# Side-chain replacements in a minibinder for a bacterial DUF2190 family protein

Target, a DUF2190 family protein or one domain of it: MSAKYWQRGETIDYTPTDDLANGDVVDLATRIGVAGNDIPAGETGAVHVVGVFEIPKATGAVTVGQALYWDKAAENITTAAGSSPANTPAGWAVAAAGSSDATVLVKLLG

Starting minibinder, 66 residues: SSPQDRRNARAMRRLMRARLRRNDNPGAQAWHRARDERALRRVERGEPFAVRWFRSELRRFERAQQ

Predicted structure:
């Protein structure tokens, strides 16, 4: 065994290349996080990778357990995995949302 | 606020409007607008982090256009 316990992992230390405001969605390529505070570019701050977050969504009904994706260009959660470019896996819905509802409750993949 | 703060605020308003056009959900647009307006008041006051953050948002938006 060559692994060493580091931390519980509800947050990670993250050093962004662009400034992040508290609550900004962070695109981690294969999942998303949420900035836990304002994090200036080049500085290390905490990013949530576990938890349920209320995030704005695209139109479209969502059912409990449905896989959700982050559309970086629209800055919304969507049910579409997308292509060219693909949307980033965000997590899954812990509550249903109607097609025109503003937000969805997303359980992060962490 | 200074003339520079007002210029920054005008530029931020233009960015906010451009970003909303990419969004197909009026409820989500209202959510984004409310958050952006809170941040805009900080830019209008010239708060250093808010101005930095606005410029970062502009760079991210421009990259997404490509």
């Amino acid at each position: 065994m060559s692994a060493k316990y580091w931390q519980r992992g509800e947050t990670i230390d993250y050093t962004p290349t662009d400034d992040l405001a508290n609550g900004d969605v962070v695109d981690l390529a294969t999942r998303i996080g949420v900035a836990g505070n304002d994090i200036p570019a080049g500085e290390t701050g905490a990013v949530h990778v576990v938890g349920v977050f209320e995030i704005p969504k695209a139109t479209g009904a969502v059912t409990v357990g449905q896989a959700l994706y982050w559309d970086k260009a629209a800055e919304n959660i969507t049910t579409a995995a997308g292509s060219s470019p693909a949307n980033t896996p965000a997590g899954w819905a812990v509550a249903a949302a109607g097609s025109s509802d503003a937000t969805v409750l997303v359980k992060l993949l962490g | 606020s200074s003339p520079q703060d007002r210029r920054n605020a005008r530029a931020m308003r233009r960015l906010m409007r451009a970003r909303l056009r990419r969004n197909d959900n009026p409820g989500a647009q209202a959510w984004h607008r409310a958050r952006d307006e809170r941040a805009l008041r900080r830019v209008e006051r010239g708060e250093p982090f808010a101005v930095r953050w606005f410029r970062s948002e502009l760079r991210r938006f421009e990259r997404a256009q490509q």

The target site combines acidic residues (Asp18, Asp19, Asp24, Asp38, Glu75) with nonpolar surfaces around Leu20, Pro40 and Pro56. The binder meets it with three helices and a loop.

All structures and outcomes here are computed, with no experimental confirmation. Each trial alters the parent, the best design so far, and every replacement is in the binder.

## p.Trp31Phe + p.Ala64Leu

Trp31 in helix 2 rests against target Glu54, Pro56 and Thr103, while Ala64 in helix 3 has no stable contact. Would the binder hold on more firmly with these replacements?

Yes, more firmly in the prediction, and this becomes the parent. Phe31 keeps target Pro56 and Thr103, and Leu64 reaches target Lys72. A smaller ring seems sufficient, and leucine may add nonpolar packing, though either could explain the gain.

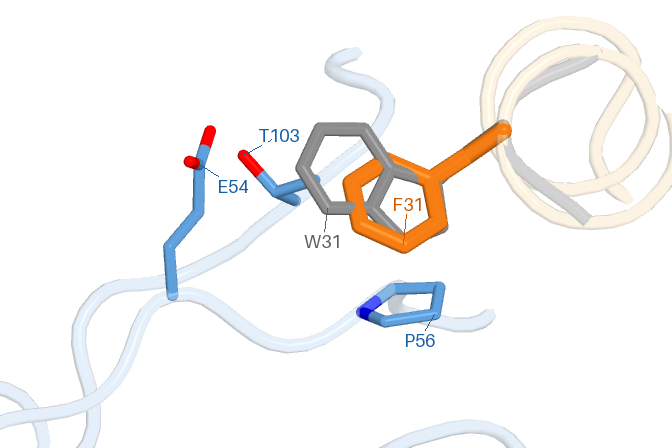
p.Trp31Phe, with the old side chain gray, the new one orange, and target Glu54, Pro56 and Thr103 blue. Throughout, dashed lines are the polar contacts of just the one model drawn; the text follows the consensus of the predictions, so the two can differ.

## p.Phe49Lys + p.Arg59Tyr

In helix 3, Phe49 covers a target patch of Asp19, Leu20, Ala21, Asp38, Ile39 and Pro40, while Arg59 grazes target Asp18. How does this variant fare against the parent?

It is predicted to fare far worse. Tyr59 still grazes Asp18, but Lys49 finds no lasting partner. Despite its acids, the patch seems to prefer a broad ring to a flexible, charged chain.

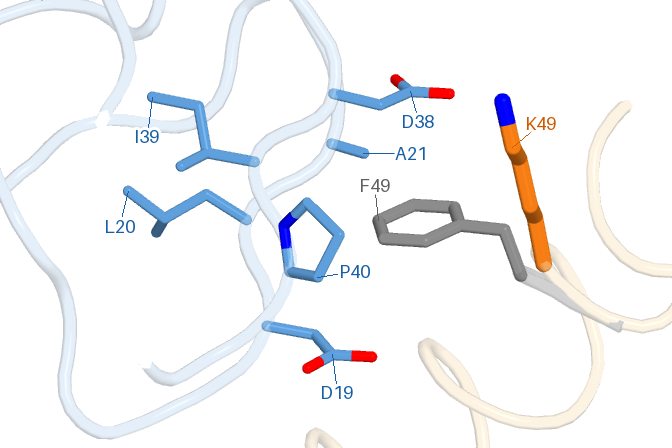
p.Phe49Lys beside target Asp19 to Ala21 and Asp38 to Pro40.

## p.Asn23Phe + p.Arg60Ile

Loop residue Asn23 hydrogen-bonds to target Asn76, and Arg60 in helix 3 brushes target Asp18. What happens to recognition?

Predicted recognition suffers badly. Phe23 lies against target Glu75 without the hydrogen bond, and Ile60 remains marginal. Binder Arg22, Asn25 and Ser56 also lose contacts, suggesting a disturbance across the interface.

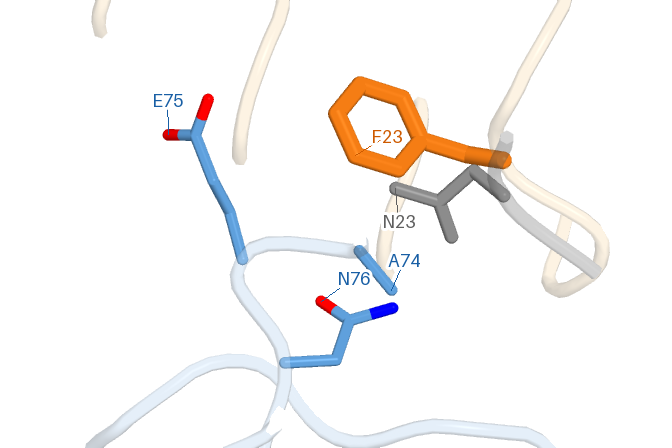
p.Asn23Phe beside target Ala74, Glu75 and Asn76.

## p.Phe49Ile + p.Arg63Glu

Phe49 covers its patch, and Arg63, further along helix 3, forms a salt bridge with target Asp18. Do these replacements make the binder stick better?

No, modelled binding is far worse. Neither new residue holds a contact, and binder Arg42 loses its bridge to target Asp38. Branched isoleucine probably cannot cover what a ring does, and glutamate may be repelled by Asp18.

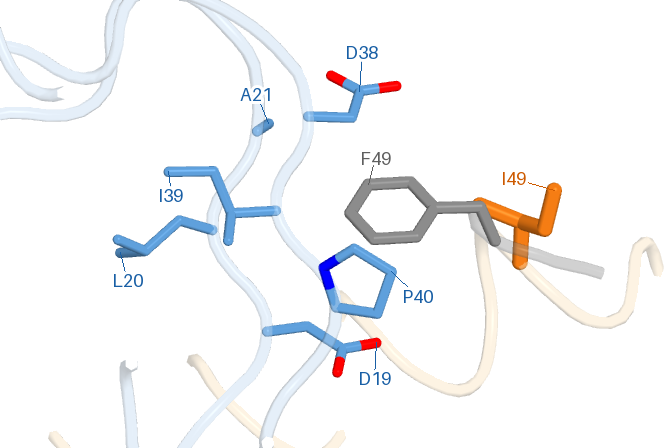
p.Phe49Ile beside target Asp19 to Ala21 and Asp38 to Pro40.

## p.Asp24Phe + p.Phe49Trp

The binder's loop residue Asp24 hydrogen-bonds to the backbone and side chain of target Thr59, while Phe49 sits on its patch. Would larger side chains give a firmer hold?

No, the expected hold is much weaker. Phe24 loses Thr59. Trp49 hydrogen-bonds to target Asp38 but gives up target Ala21 and Ile39. The lost loop anchor, the bulkier ring or both may be responsible.

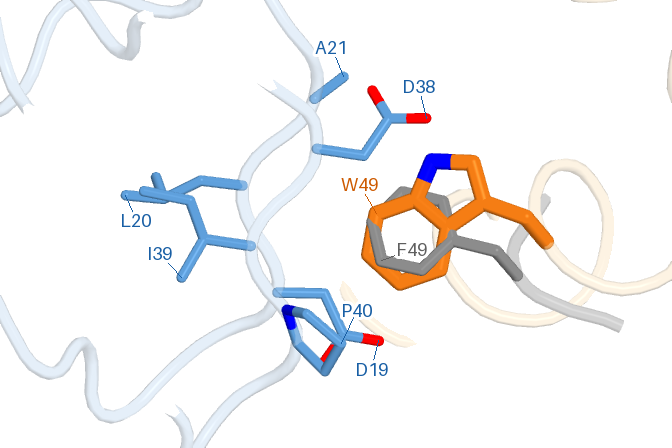
p.Phe49Trp beside target Asp19 to Ala21 and Asp38 to Pro40.

## p.Arg22Leu + p.Ala39Gln

Arg22 in helix 1 touches target Ala73 and hydrogen-bonds to its backbone. Ala39 in helix 2 has no regular partner. How does this pair fare?

It fares better in the prediction and becomes the parent. Leu22 nestles against Ala73 without the hydrogen bond, and Gln39 just reaches target Ala21. Leucine plausibly suits alanine's methyl group, but its effect is not isolated.

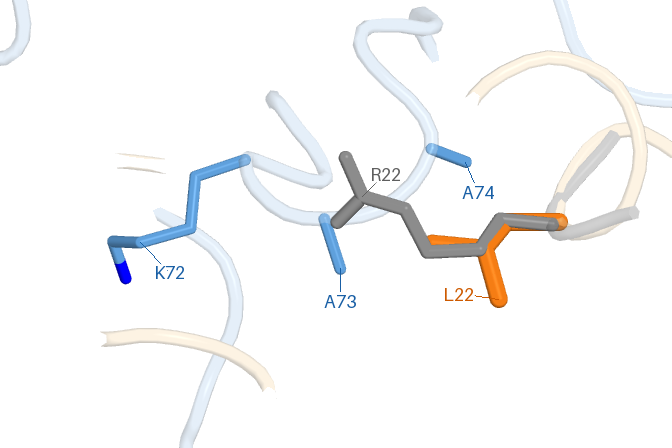
p.Arg22Leu beside target Lys72, Ala73 and Ala74.

## p.His32Ile + p.Glu57Arg

His32 in helix 2 contacts target Pro56 and hydrogen-bonds to target Asn76 and the Glu75 backbone. Glu57 in helix 3 lies near like charges, target Asp24 and Glu75. How does recognition respond?

Computed recognition suffers. Arg57 bridges to both acids, but Ile32 retains only Pro56. Losing histidine's hydrogen bonds may outweigh the better charge match.

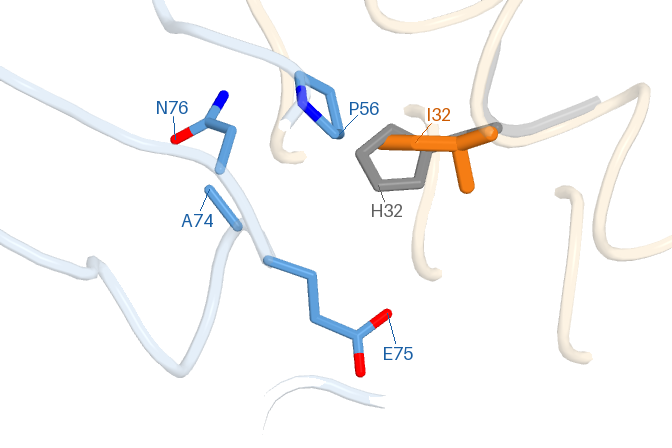
p.His32Ile beside target Pro56, Glu75 and Asn76.

## p.Arg19Val + p.Glu47Ser

Arg19 in helix 1 forms a salt bridge with target Glu75, while loop residue Glu47 has no consistent contact. Does this variant stick better?

No, predicted binding is far worse. The binder cannot be placed reliably, so its new contacts are unknown. Removing the salt bridge is a plausible cause.

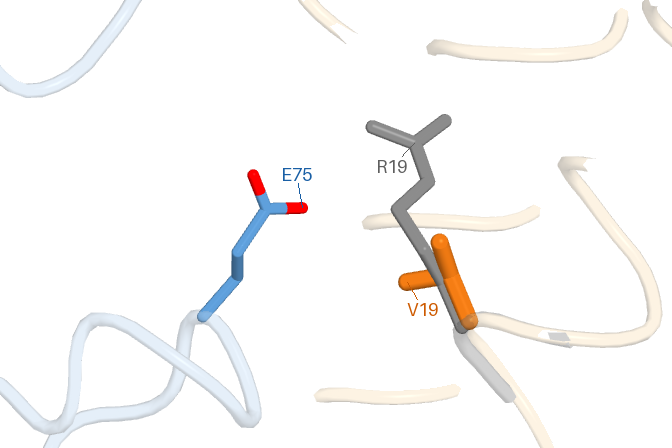
p.Arg19Val laid onto the parent's pose, beside target Glu75.

## p.Ala28Leu + p.Phe49Trp

Ala28 in helix 2 lightly touches target Pro56, Lys57, Asn76 and Ala102, and Phe49 occupies its patch. Would these replacements tighten the hold?

No, the modelled hold is far weaker, with no trustworthy bound arrangement. Added bulk may crowd either position. Both Trp49 variants do poorly, though each carries a second replacement.

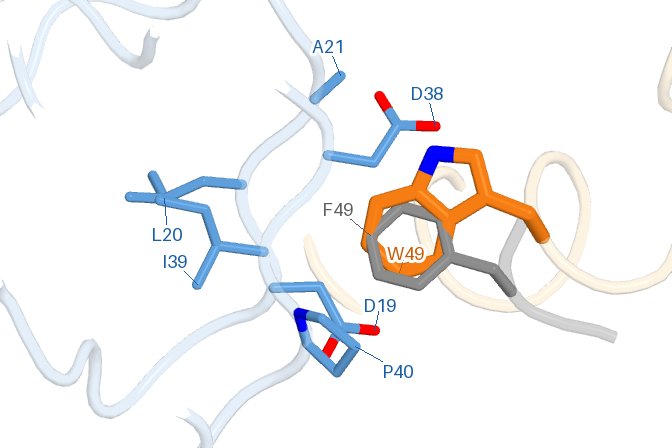
p.Phe49Trp beside target Asp19 to Ala21 and Asp38 to Pro40.

## p.Asn23Met + p.Phe49Tyr

Asn23 hydrogen-bonds to target Asn76, and Phe49 spans the patch around target Leu20. How does this variant compare with the parent?

It is predicted to fare about equally, so the parent stays. Met23 leans on target Ala74. Tyr49 keeps much of the patch and hydrogen-bonds to the backbones of target Leu20 and Ile39. A similarly shaped ring appears tolerated, although gains and losses could be cancelling.

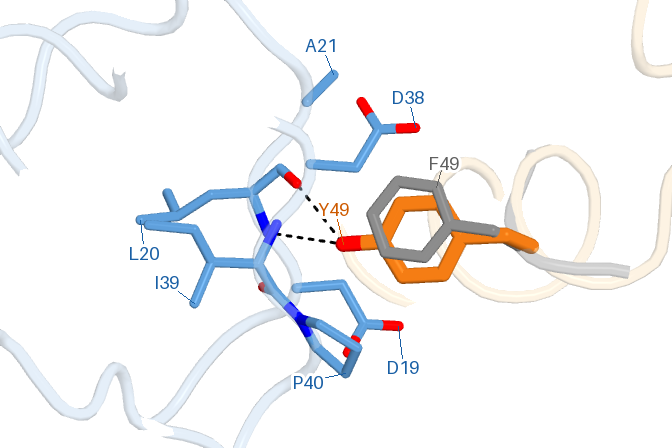
p.Phe49Tyr beside target Asp19 to Ala21 and Asp38 to Pro40.

## p.Asp36Tyr + p.Leu40Met

Neither Asp36 nor Leu40, both in helix 2, keeps in contact with the target. What does replacing them do to recognition?

Predicted recognition improves, and this becomes the parent. Tyr36 skims target Glu75, while Met40 has no steady partner. Binder Arg19 gains packing against Glu75 and hydrogen bonds to the backbones of target Lys72 and Ala73. The benefit may be indirect, perhaps from removing a negative charge near an acidic surface.

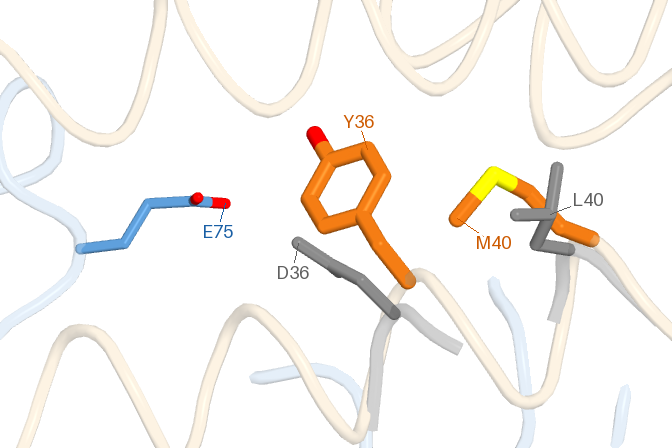
p.Asp36Tyr + p.Leu40Met with target Glu75.

## p.Asn25Asp + p.Phe49Lys

Loop residue Asn25 hydrogen-bonds to the backbones of target Lys57 and Asp101 and touches target Ala58 and Thr59. Phe49 covers its usual patch. Does this pair improve binding?

No, computed binding is much worse, and the binder's placement is uncertain. Aspartate lacks asparagine's side-chain hydrogen-bond donor, and lysine again removes the ring; either could be costly.

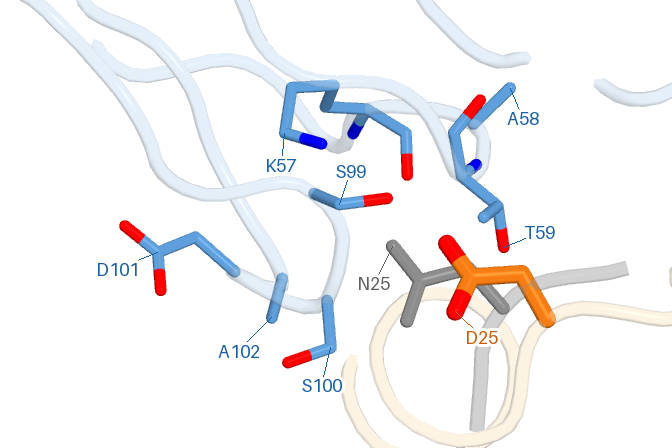
p.Asn25Asp beside target Lys57 to Thr59 and Ser99 to Ala102.

## p.Asn25His + p.Arg52Asn

Asn25 links the target loops carrying Lys57 and Asp101, while Arg52 in helix 3 forms a salt bridge with target Asp19. Would this variant hold more firmly?

No, far less firmly in the prediction. His25 hydrogen-bonds to the target backbone from Ser99 to Asp101, but Asn52 hardly reaches Asp19. The new bonds apparently cannot offset the lost bridge or the altered loop fit.

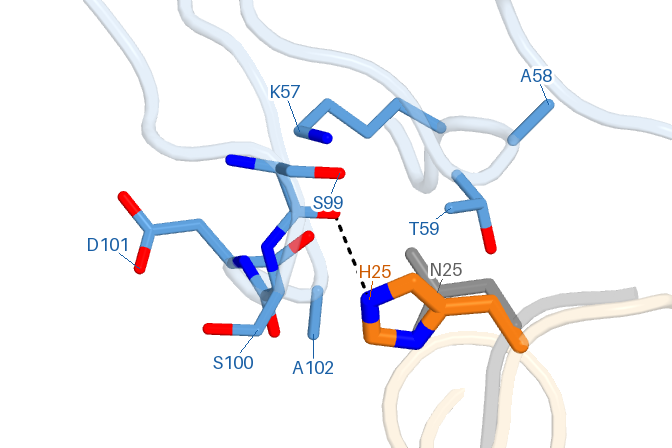
p.Asn25His beside target Lys57 to Thr59 and Ser99 to Ala102.

## p.Phe31Pro + p.Arg60Tyr

Phe31 rests on target Pro56 and Thr103. In this parent, Arg60 bridges to target Asp18 and hydrogen-bonds to the target Asp19 backbone. How does the variant fare?

It is expected to fare far worse, and no dependable complex emerges. Proline may distort helix 2, while tyrosine cannot supply arginine's charge.

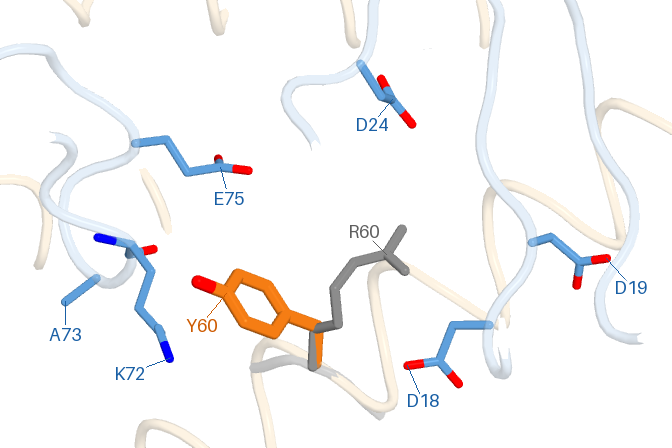
p.Arg60Tyr laid onto the parent's pose, near target Asp18, Asp19 and Glu75.

## p.Leu22Arg + p.Leu64Ala

Leu22 touches target Ala73, and Leu64 touches target Lys72 and Ala73. How does restoring the starting residues affect recognition?

Modelled recognition suffers. Arg22 regains its hydrogen bond to the Ala73 backbone, but Ala64 loses contact. This suggests that packing by at least one leucine is useful.

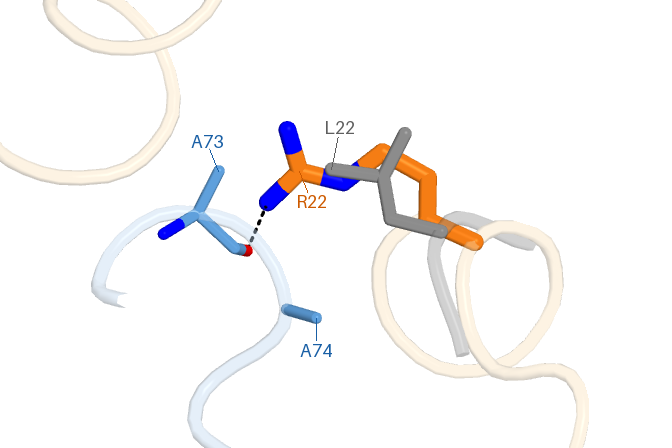
p.Leu22Arg beside target Ala73 and Ala74.

## p.Ala28Asn + p.Ser56Arg

Ala28 sits lightly against target Pro56 and its surroundings. Ser56 in helix 3 touches target Asp18 and hydrogen-bonds to the backbone and side chain of target Asp19. Does this variant stick better?

No, predicted binding is worse. Asn28 hydrogen-bonds to target Asn76 and the Lys57 backbone, and Arg56 bridges to target Asp24. However, the bond to the Asp19 side chain disappears, and binder Arg19 and Leu22 lose contacts. Larger residues may gain locally while unsettling the overall fit.

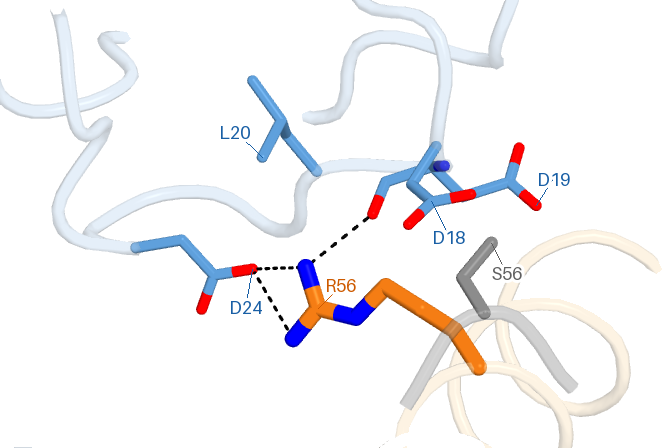
p.Ser56Arg beside target Asp18, Asp19, Leu20 and Asp24.

## What this target wants from a binder

The best design carries p.Arg22Leu + p.Trp31Phe + p.Asp36Tyr + p.Ala39Gln + p.Leu40Met + p.Ala64Leu. It is predicted to bind far better than the start, with a confidently modelled interface.

Final sequence: SSPQDRRNARAMRRLMRARLRLNDNPGAQAFHRARYERQMRRVERGEPFAVRWFRSELRRFERLQQ

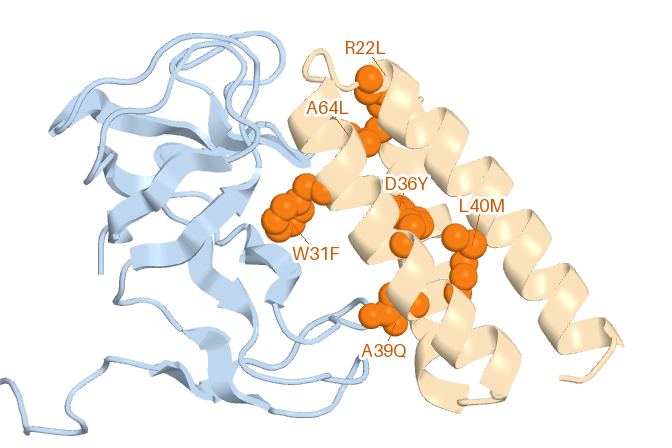
The final complex, with the target pale blue, the binder pale orange, and side chains that differ from the start as orange spheres.

Because replacements come in pairs, preferences at single positions are inferences. For packing, the predictions favor phenylalanine, or possibly tyrosine, at binder position 49, over target Leu20 and Pro40. They also favor Phe31 against target Pro56, and leucines at 22 and 64 beside target Ala73.

The favored polar contacts are hydrogen bonds from binder Asn23, Asp24, Asn25, His32, Trp53 and Ser56, along with salt bridges from binder arginines 19, 35, 42, 52, 59, 60 and 63 to the target's acids.

The predictions discourage lysine, isoleucine or tryptophan at binder position 49, proline at 31, phenylalanine at 23 or 24, and larger residues at 28. They also argue against giving up established salt bridges or hydrogen-bond networks just to gain contacts elsewhere.